Mutating a nanobody against a DUF3617 family protein

Target, a DUF3617 family protein from the Telluria group (possibly a single domain of it): MRHITKGFLAGALIFGFAFAAPQNTWDGTYSAFSGYFLLYSNDLAEKAPPTKADRRASFAVQGAIAKTLFESIGPDQKDACGASTDLRIRSRGDLSCTHYKPDKKNPYTCHFGLDLKTGKSIAGSIC

Starting binder, a nanobody of 113 residues: DVQLQASGGGSVQAGGSLRLSCVASQNISYLFTLGWYRQVPGSQRERVALIYGRKIIYAGSVEGRFTISRDNAKNSIYLQMNNLKPEDSAVYYCRAEYFENYWGQGTQVTVSS

Residues are numbered sequentially along each chain, without an antibody numbering scheme. All structures and changes in binding came from computation, and none was measured.

The site combined strands and loops of the target. The nanobody's CDR1 lay against target Gly82, Leu87, Thr98 and Tyr100, and its CDR2 against Ala45, Cys81, Ile126 and Cys127. CDR3 met target Tyr36, Ala60 and Thr109. Binder Arg47, in the framework, and Glu97, in CDR3, formed salt bridges with target Glu46 and Lys47, respectively. Every mutation was made in the binder, and each mutant was built from and compared with the incumbent, the best design up to that point.

Mutant 1. The CDR2 mutation p.Arg54Lys left predicted affinity about the same. Arg54 had only grazed target Cys81 and Gly82, and lysine brushed the same loop from Asp79 to Gly82. The exchange preserved the positive charge and involved no firm contact. The starting design remained the incumbent.

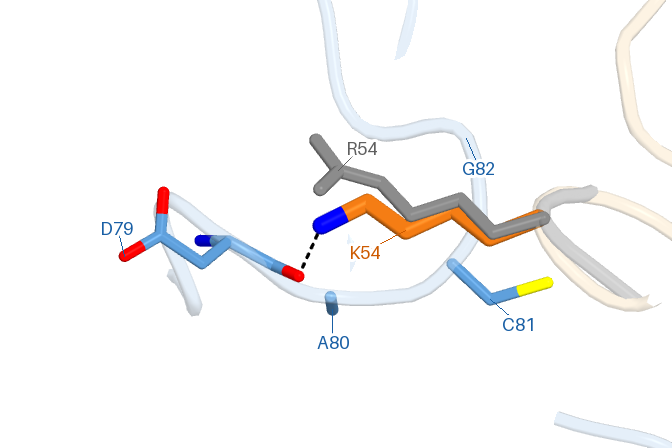
Mutation p.Arg54Lys beside target Asp79 to Gly82, with the old side chain gray, the new one orange and target residues blue. Only one of the repeated predictions is pictured each time, with dashes for its possible hydrogen bonds; only those that persist from model to model count as bonds in the text.

Mutant 2. With p.Gly53Trp, also in CDR2, no appreciable change in affinity was expected. Glycine had scarcely reached target Cys81 and Gly82, whereas tryptophan rested against these and Leu87, Ile89, Thr98 and Cys127. Binder Arg47 gained a hydrogen bond to the backbone of target Ala45, while binder Tyr52 left Cys81. There was evidently room for a large ring, but the contacts did not explain why it brought no gain. Glycine was retained.

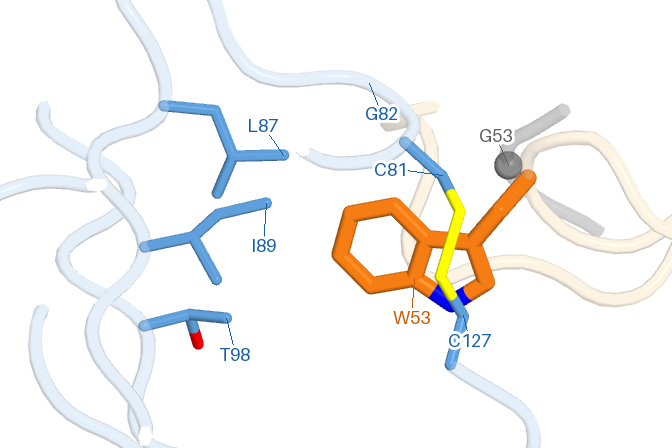
Mutation p.Gly53Trp with target Cys81, Gly82, Leu87, Ile89, Thr98 and Cys127.

Mutant 3. The CDR3 mutation p.Phe99Asn made the nanobody far less likely to bind, by the model. Phe99 had lain against target Tyr36 and Ala60; with asparagine, the complex could not be modelled with confidence. A small polar amide was probably a poor substitute for an aromatic ring on this hydrophobic surface. The mutant was discarded.

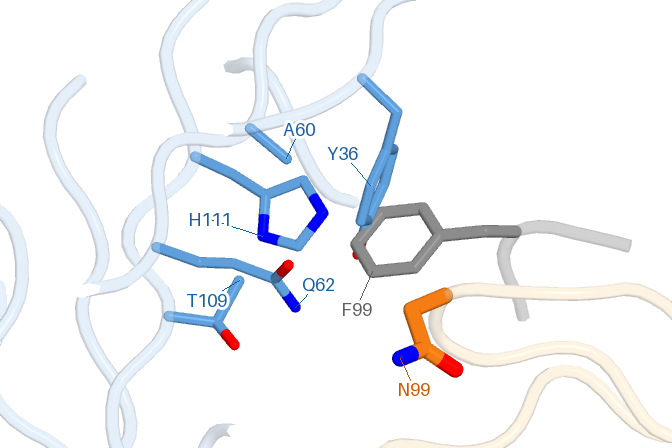
Mutation p.Phe99Asn near target Tyr36, Ala60, Gln62, Thr109 and His111.

Mutant 4. Predicted affinity was essentially unchanged by p.Leu50Pro in CDR2. Leucine had touched target Ala45, and proline made no lasting contact. Elsewhere, binder Asn27 met target Tyr100 as binder Leu31 left it, and binder Tyr98 gained packing and a hydrogen bond with target His111. The Ala45 contact was either minor or offset by these adjustments. The incumbent stood.

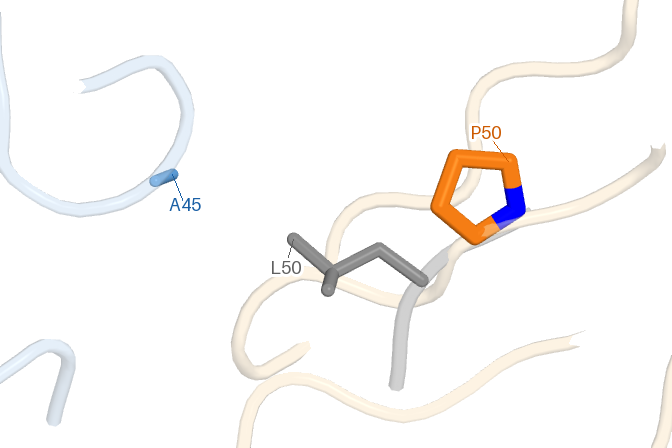
Mutation p.Leu50Pro beside target Ala45.

Mutant 5. In CDR1, p.Leu31Arg was expected to enhance affinity greatly. Leucine had nestled against target Leu87, Thr98 and Tyr100. Arginine gave up Thr98, kept Leu87 and Tyr100, and formed a salt bridge with target Asp103; binder Phe99 also gained contact with target His111. Arginine probably suited this spot because its hydrocarbon stem could cover nonpolar surface while its charged tip reached the carboxylate. This mutant became the incumbent.

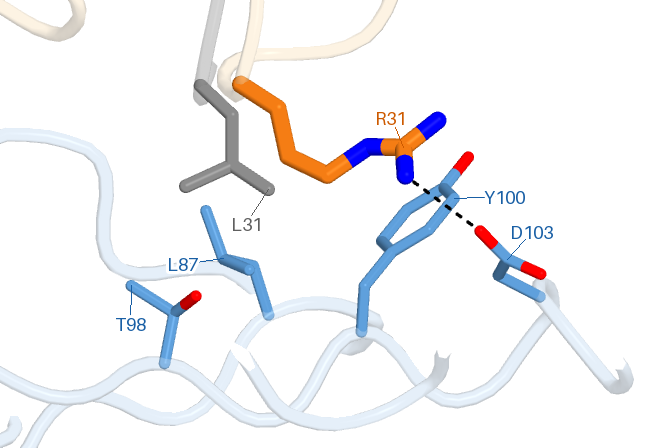
Mutation p.Leu31Arg with target Leu87, Thr98, Tyr100 and Asp103.

Mutant 6. The CDR2 mutation p.Ile57Leu was expected to reduce affinity. Isoleucine had contacted target Ala45, whereas leucine leaned on Glu46. Binder Leu50 also lost Ala45 and binder Arg47 lost its packing against Glu46, although binder Asn27 gained a hydrogen bond to target Tyr100. Because the two side chains are isomers, shape was the likely cause of the poorer fit to this loop. Isoleucine stayed.

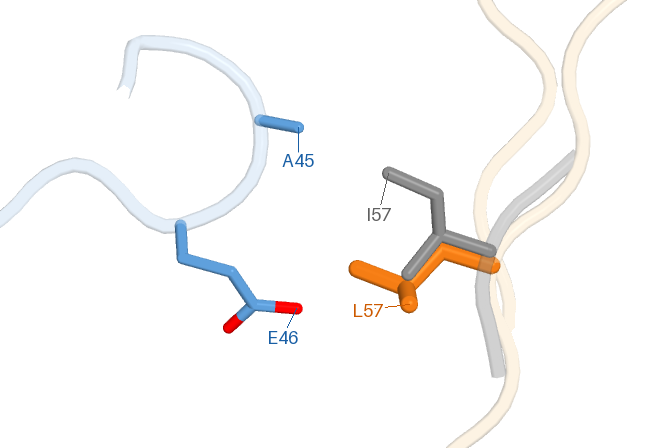
Mutation p.Ile57Leu beside target Ala45 and Glu46.

Mutant 7. Combining p.Tyr30Arg in CDR1 with p.Tyr98Arg in CDR3 gave higher predicted affinity. Arg30 kept the tyrosine's contacts with target Gly82 and Ser84 and added a hydrogen bond to the backbone of Ala83. Arg98, like its predecessor, hydrogen-bonded to target Thr109. Binder Arg54 gained a hydrogen bond to the backbone of target Asp79, while binder Phe99 lost target His111. Firmer hydrogen bonding to the loop may have helped, but neither mutation could be credited alone. Both passed into the new incumbent.

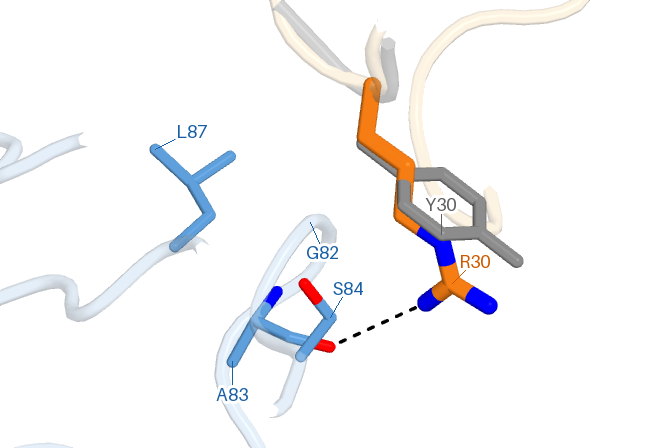
Mutation p.Tyr30Arg with target Gly82, Ala83, Ser84 and Leu87.

Mutant 8. The mutant carrying p.Arg31Met was inferior by the score. Methionine held none of arginine's contacts with target Leu87, Tyr100 and Asp103, and the nanobody shifted on the target. Binder Asn27 and Arg30 moved onto Tyr100 as Ser29 left it. Arg30 also traded its hydrogen bond to target Ala83 for a salt bridge with Asp103, and binder Tyr52 lost target Cys127. The neighbouring arginine may have partly made up for the missing charge. Arg31 was kept.

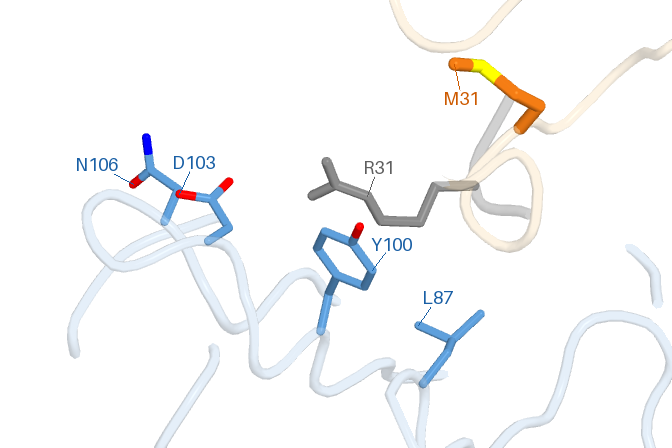
Mutation p.Arg31Met near target Leu87, Tyr100, Asp103 and Asn106.

Mutant 9. The CDR3 charge reversal p.Glu100Arg was expected neither to help nor to hurt. Neither side chain at binder position 100 made a persistent contact with the target, which probably explained why its charge mattered so little. The incumbent was unchanged.

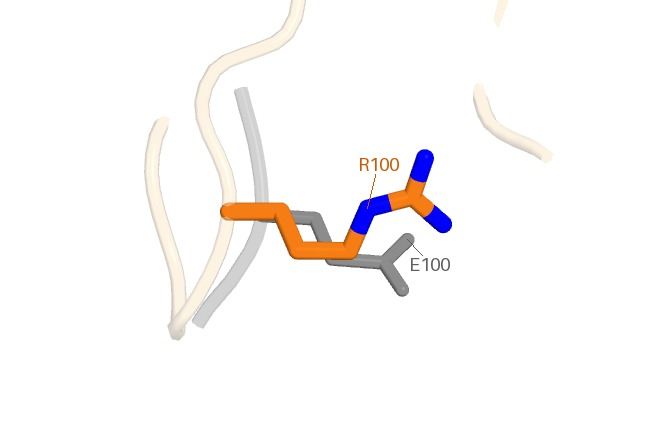
Mutation p.Glu100Arg, with no target residue near enough to be drawn.

Mutant 10. Together, p.Arg31Asn and p.Gly53Met left predicted affinity near that of the incumbent. Asn31 merely skimmed target Tyr100, without arginine's hold on Leu87 and Asp103, but Met53 settled against target Cys81 and Leu87, beyond glycine's glancing contact. Binder Arg30 gained a salt bridge with target Asp86, and binder Tyr52 and Arg54 gained contact with Cys81 and Gly82, respectively. The hydrogen bonds to the backbone of target Ala83 and Asp79 were lost. The gains may have balanced the losses, but the effects of the mutations could not be separated. Neither was adopted.

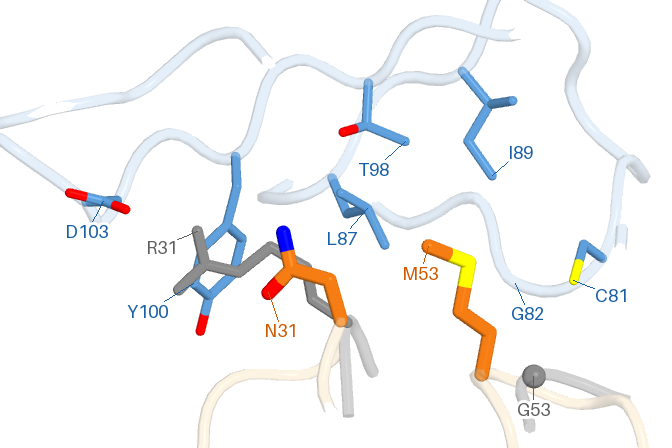
Mutations p.Gly53Met and p.Arg31Asn with target Cys81, Gly82, Leu87, Ile89, Thr98, Tyr100 and Asp103.

Mutant 11. Predicted affinity was much lower with p.Arg98Lys in CDR3. Arginine had hydrogen-bonded to target Thr109, whereas lysine lost that bond and only approached target Asp103. Uncharged tyrosine had also made the bond, so the position apparently needed a polar group placed to reach Thr109, and positive charge alone was insufficient. Arginine remained.

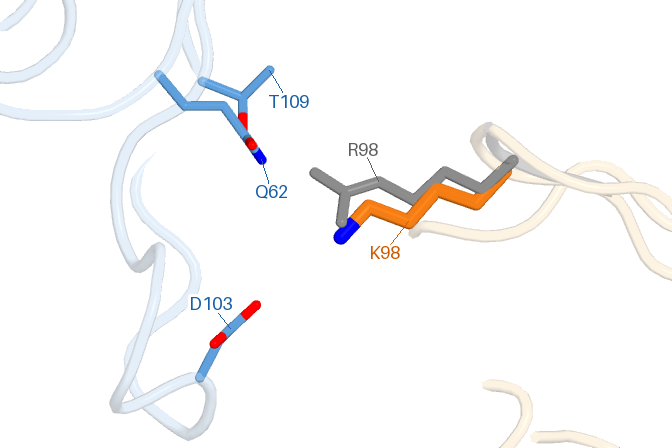
Mutation p.Arg98Lys near target Gln62, Asp103 and Thr109.

Mutant 12. The CDR1 mutant p.Ser29Leu was about level with the incumbent by the score. Serine had rested against target Tyr100, and leucine found no stable partner. Binder Arg30 lost its hydrogen bond to target Ala83, and binder Arg31 its contact with target Leu87. The contacts did not explain why these losses cost so little. Serine was retained.

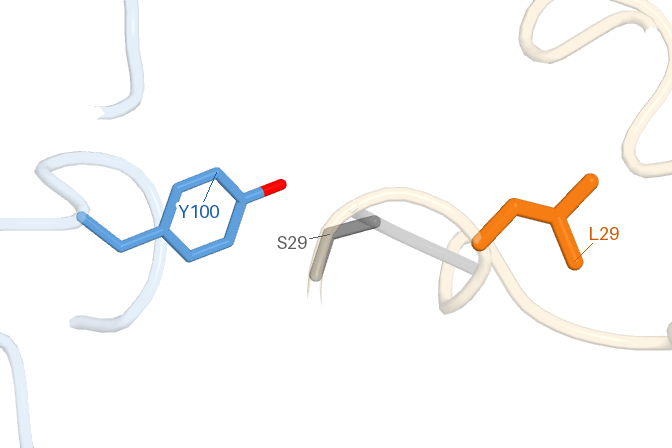
Mutation p.Ser29Leu beside target Tyr100.

Mutant 13. In CDR3, p.Phe99Leu was expected to hurt severely. Leucine still touched target Tyr36 but lacked phenylalanine's contact with Ala60. Taken with the asparagine mutant, this suggested that hydrophobicity was not enough, and that the length and flat face of the ring were needed to span the patch. The incumbent kept Phe99.

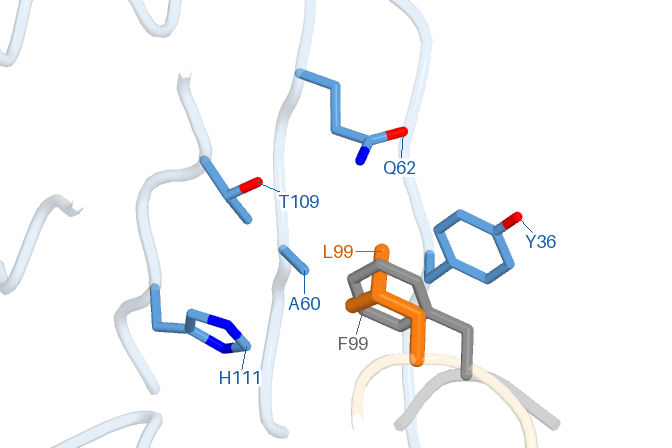
Mutation p.Phe99Leu near target Tyr36, Ala60, Gln62, Thr109 and His111.

Mutant 14. The pair p.Ser29Val and p.Ile57Asn made binding far less likely, by the model. Val29 lost serine's contact with target Tyr100, and Asn57 exchanged isoleucine's packing against target Ala45 for a hydrogen bond to Glu46. Binder Tyr52 gained target Ala45 but lost Cys127, and binder Arg30 lost its bond to target Ala83. The earlier leucine mutants made position 57 the likelier source of the damage, although neither of these mutations was tested alone. Both were dropped.

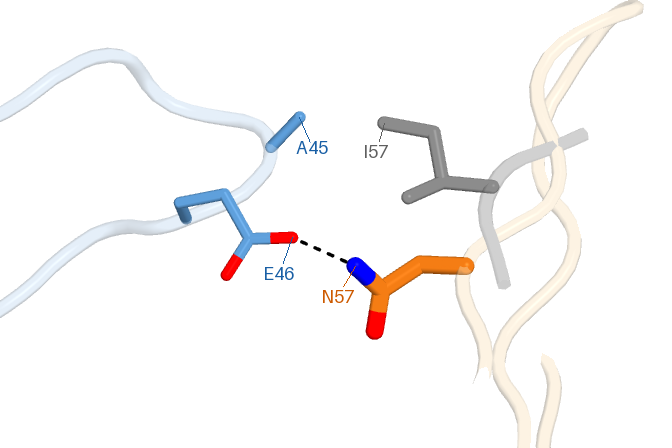
Mutation p.Ile57Asn beside target Ala45 and Glu46.

Mutant 15. The CDR1 mutation p.Arg30Asn was expected to enhance affinity. Arginine had lain along target Gly82 and Ser84 and hydrogen-bonded to the backbone of Ala83. Asparagine concentrated on Gly82, both touching it and hydrogen-bonding to its backbone. Glycine leaves the main chain accessible, and a short amide may have engaged it with less loss of freedom than a long, flexible arginine. This mutant became the incumbent.

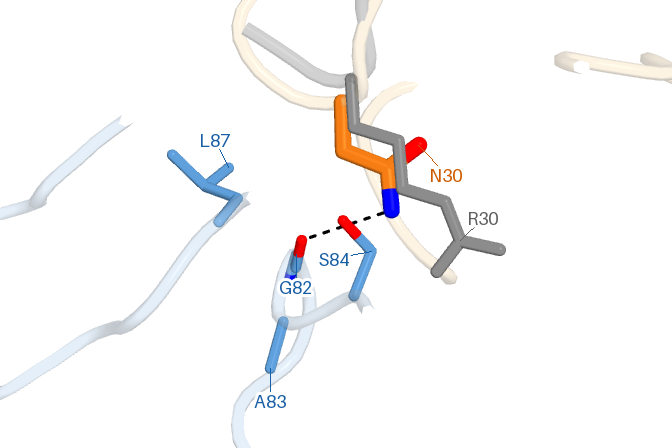
Mutation p.Arg30Asn with target Gly82, Ala83, Ser84 and Leu87.

Mutant 16. With p.Arg31Tyr, predicted affinity fell sharply. Tyrosine maintained no contact with the target, forfeiting the packing against Leu87 and Tyr100 and the salt bridge with Asp103. Binder Ser29 lost target Tyr100, binder Arg54 lost a hydrogen bond to the backbone of target Ala80, and binder Arg95 came close to the like-charged target Lys47. A rigid, neutral ring apparently could supply neither arginine's fit nor its charge. The mutant was set aside.

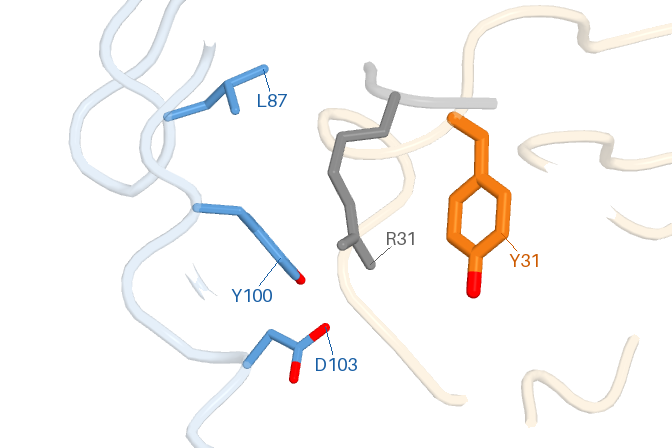
Mutation p.Arg31Tyr near target Leu87, Tyr100 and Asp103.

Mutant 17. The CDR2 mutation p.Gly53Asn was expected to hurt. Asparagine pressed against target Cys81 and Gly82, which glycine had only brushed, and binder Leu50 regained target Ala45. However, binder Arg54 lost both its packing against Cys81 and the hydrogen bond between their backbones. Bulk alone was an unlikely cause, since tryptophan had been tolerated earlier; the polar amide may instead have unsettled this main-chain pairing. Glycine stayed.

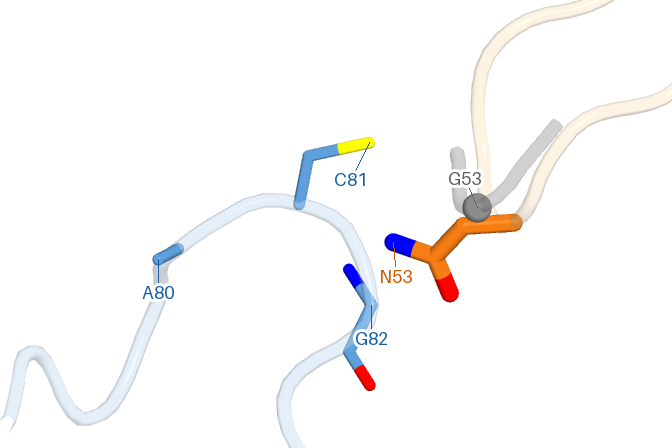
Mutation p.Gly53Asn beside target Ala80, Cys81 and Gly82.

Mutant 18. The mutant carrying p.Arg31Phe was far inferior by the score. Arginine had engaged target Leu87, Tyr100 and Asp103, but with phenylalanine the model found no reliable placement for the nanobody. As with tyrosine, an aromatic ring seemed ill suited to the position and could not pair its charge with Asp103, having none. The incumbent was kept.

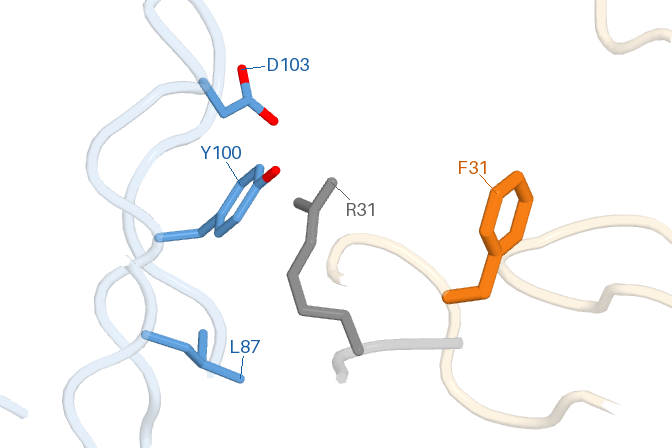
Mutation p.Arg31Phe, laid onto the incumbent's pose, near target Leu87, Tyr100 and Asp103.

The best design was mutant 15, which differed from the start by p.Tyr30Asn, p.Leu31Arg and p.Tyr98Arg. Its predicted affinity was far higher than that of the starting nanobody, and its interface was modelled with confidence.

Final binder: DVQLQASGGGSVQAGGSLRLSCVASQNISNRFTLGWYRQVPGSQRERVALIYGRKIIYAGSVEGRFTISRDNAKNSIYLQMNNLKPEDSAVYYCRAERFENYWGQGTQVTVSS

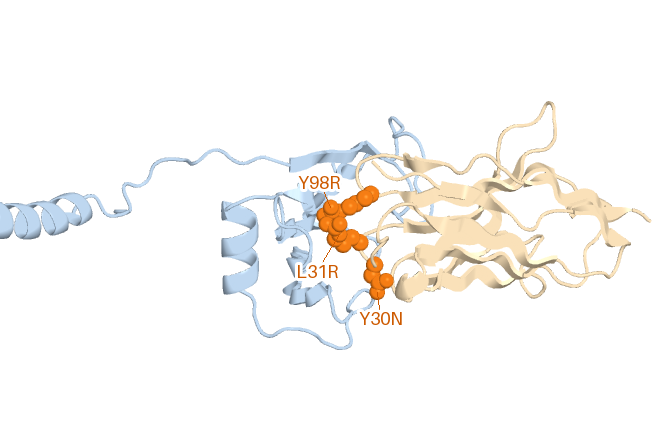
The whole final complex, with the target pale blue, the binder pale orange and the side chains that differ from the start as orange spheres.

The predictions favored three main features in a binder for this target. Position 31 did best with arginine, lying across target Leu87 and Tyr100 and pairing with Asp103. Position 99 called for phenylalanine, spanning target Tyr36 and Ala60. Position 98 called for a side chain able to hydrogen-bond to target Thr109, as arginine and tyrosine did.

Along the target loop from Asp79 to Gly82, the models favored hydrogen bonds to the backbone, supplied by binder Asn30 and Arg54, with glycine sufficient at position 53. Isoleucine was preferred at binder position 57. Binder Tyr52 and Lys55 against the target's C-terminus and the salt bridge from binder Glu97 to target Lys47 completed the interface, although these residues were never mutated.

The predictions argued against aromatic rings or methionine at binder position 31, leucine or asparagine at 99, lysine at 98, leucine at 57 and asparagine at 53. Added bulk at 29 or 53 and charge reversal at 100 brought no predicted gain. Even conservative exchanges were best avoided where they gave up the contact with target Thr109, Ala60 or Ala45 made by binder positions 98, 99 and 57, respectively.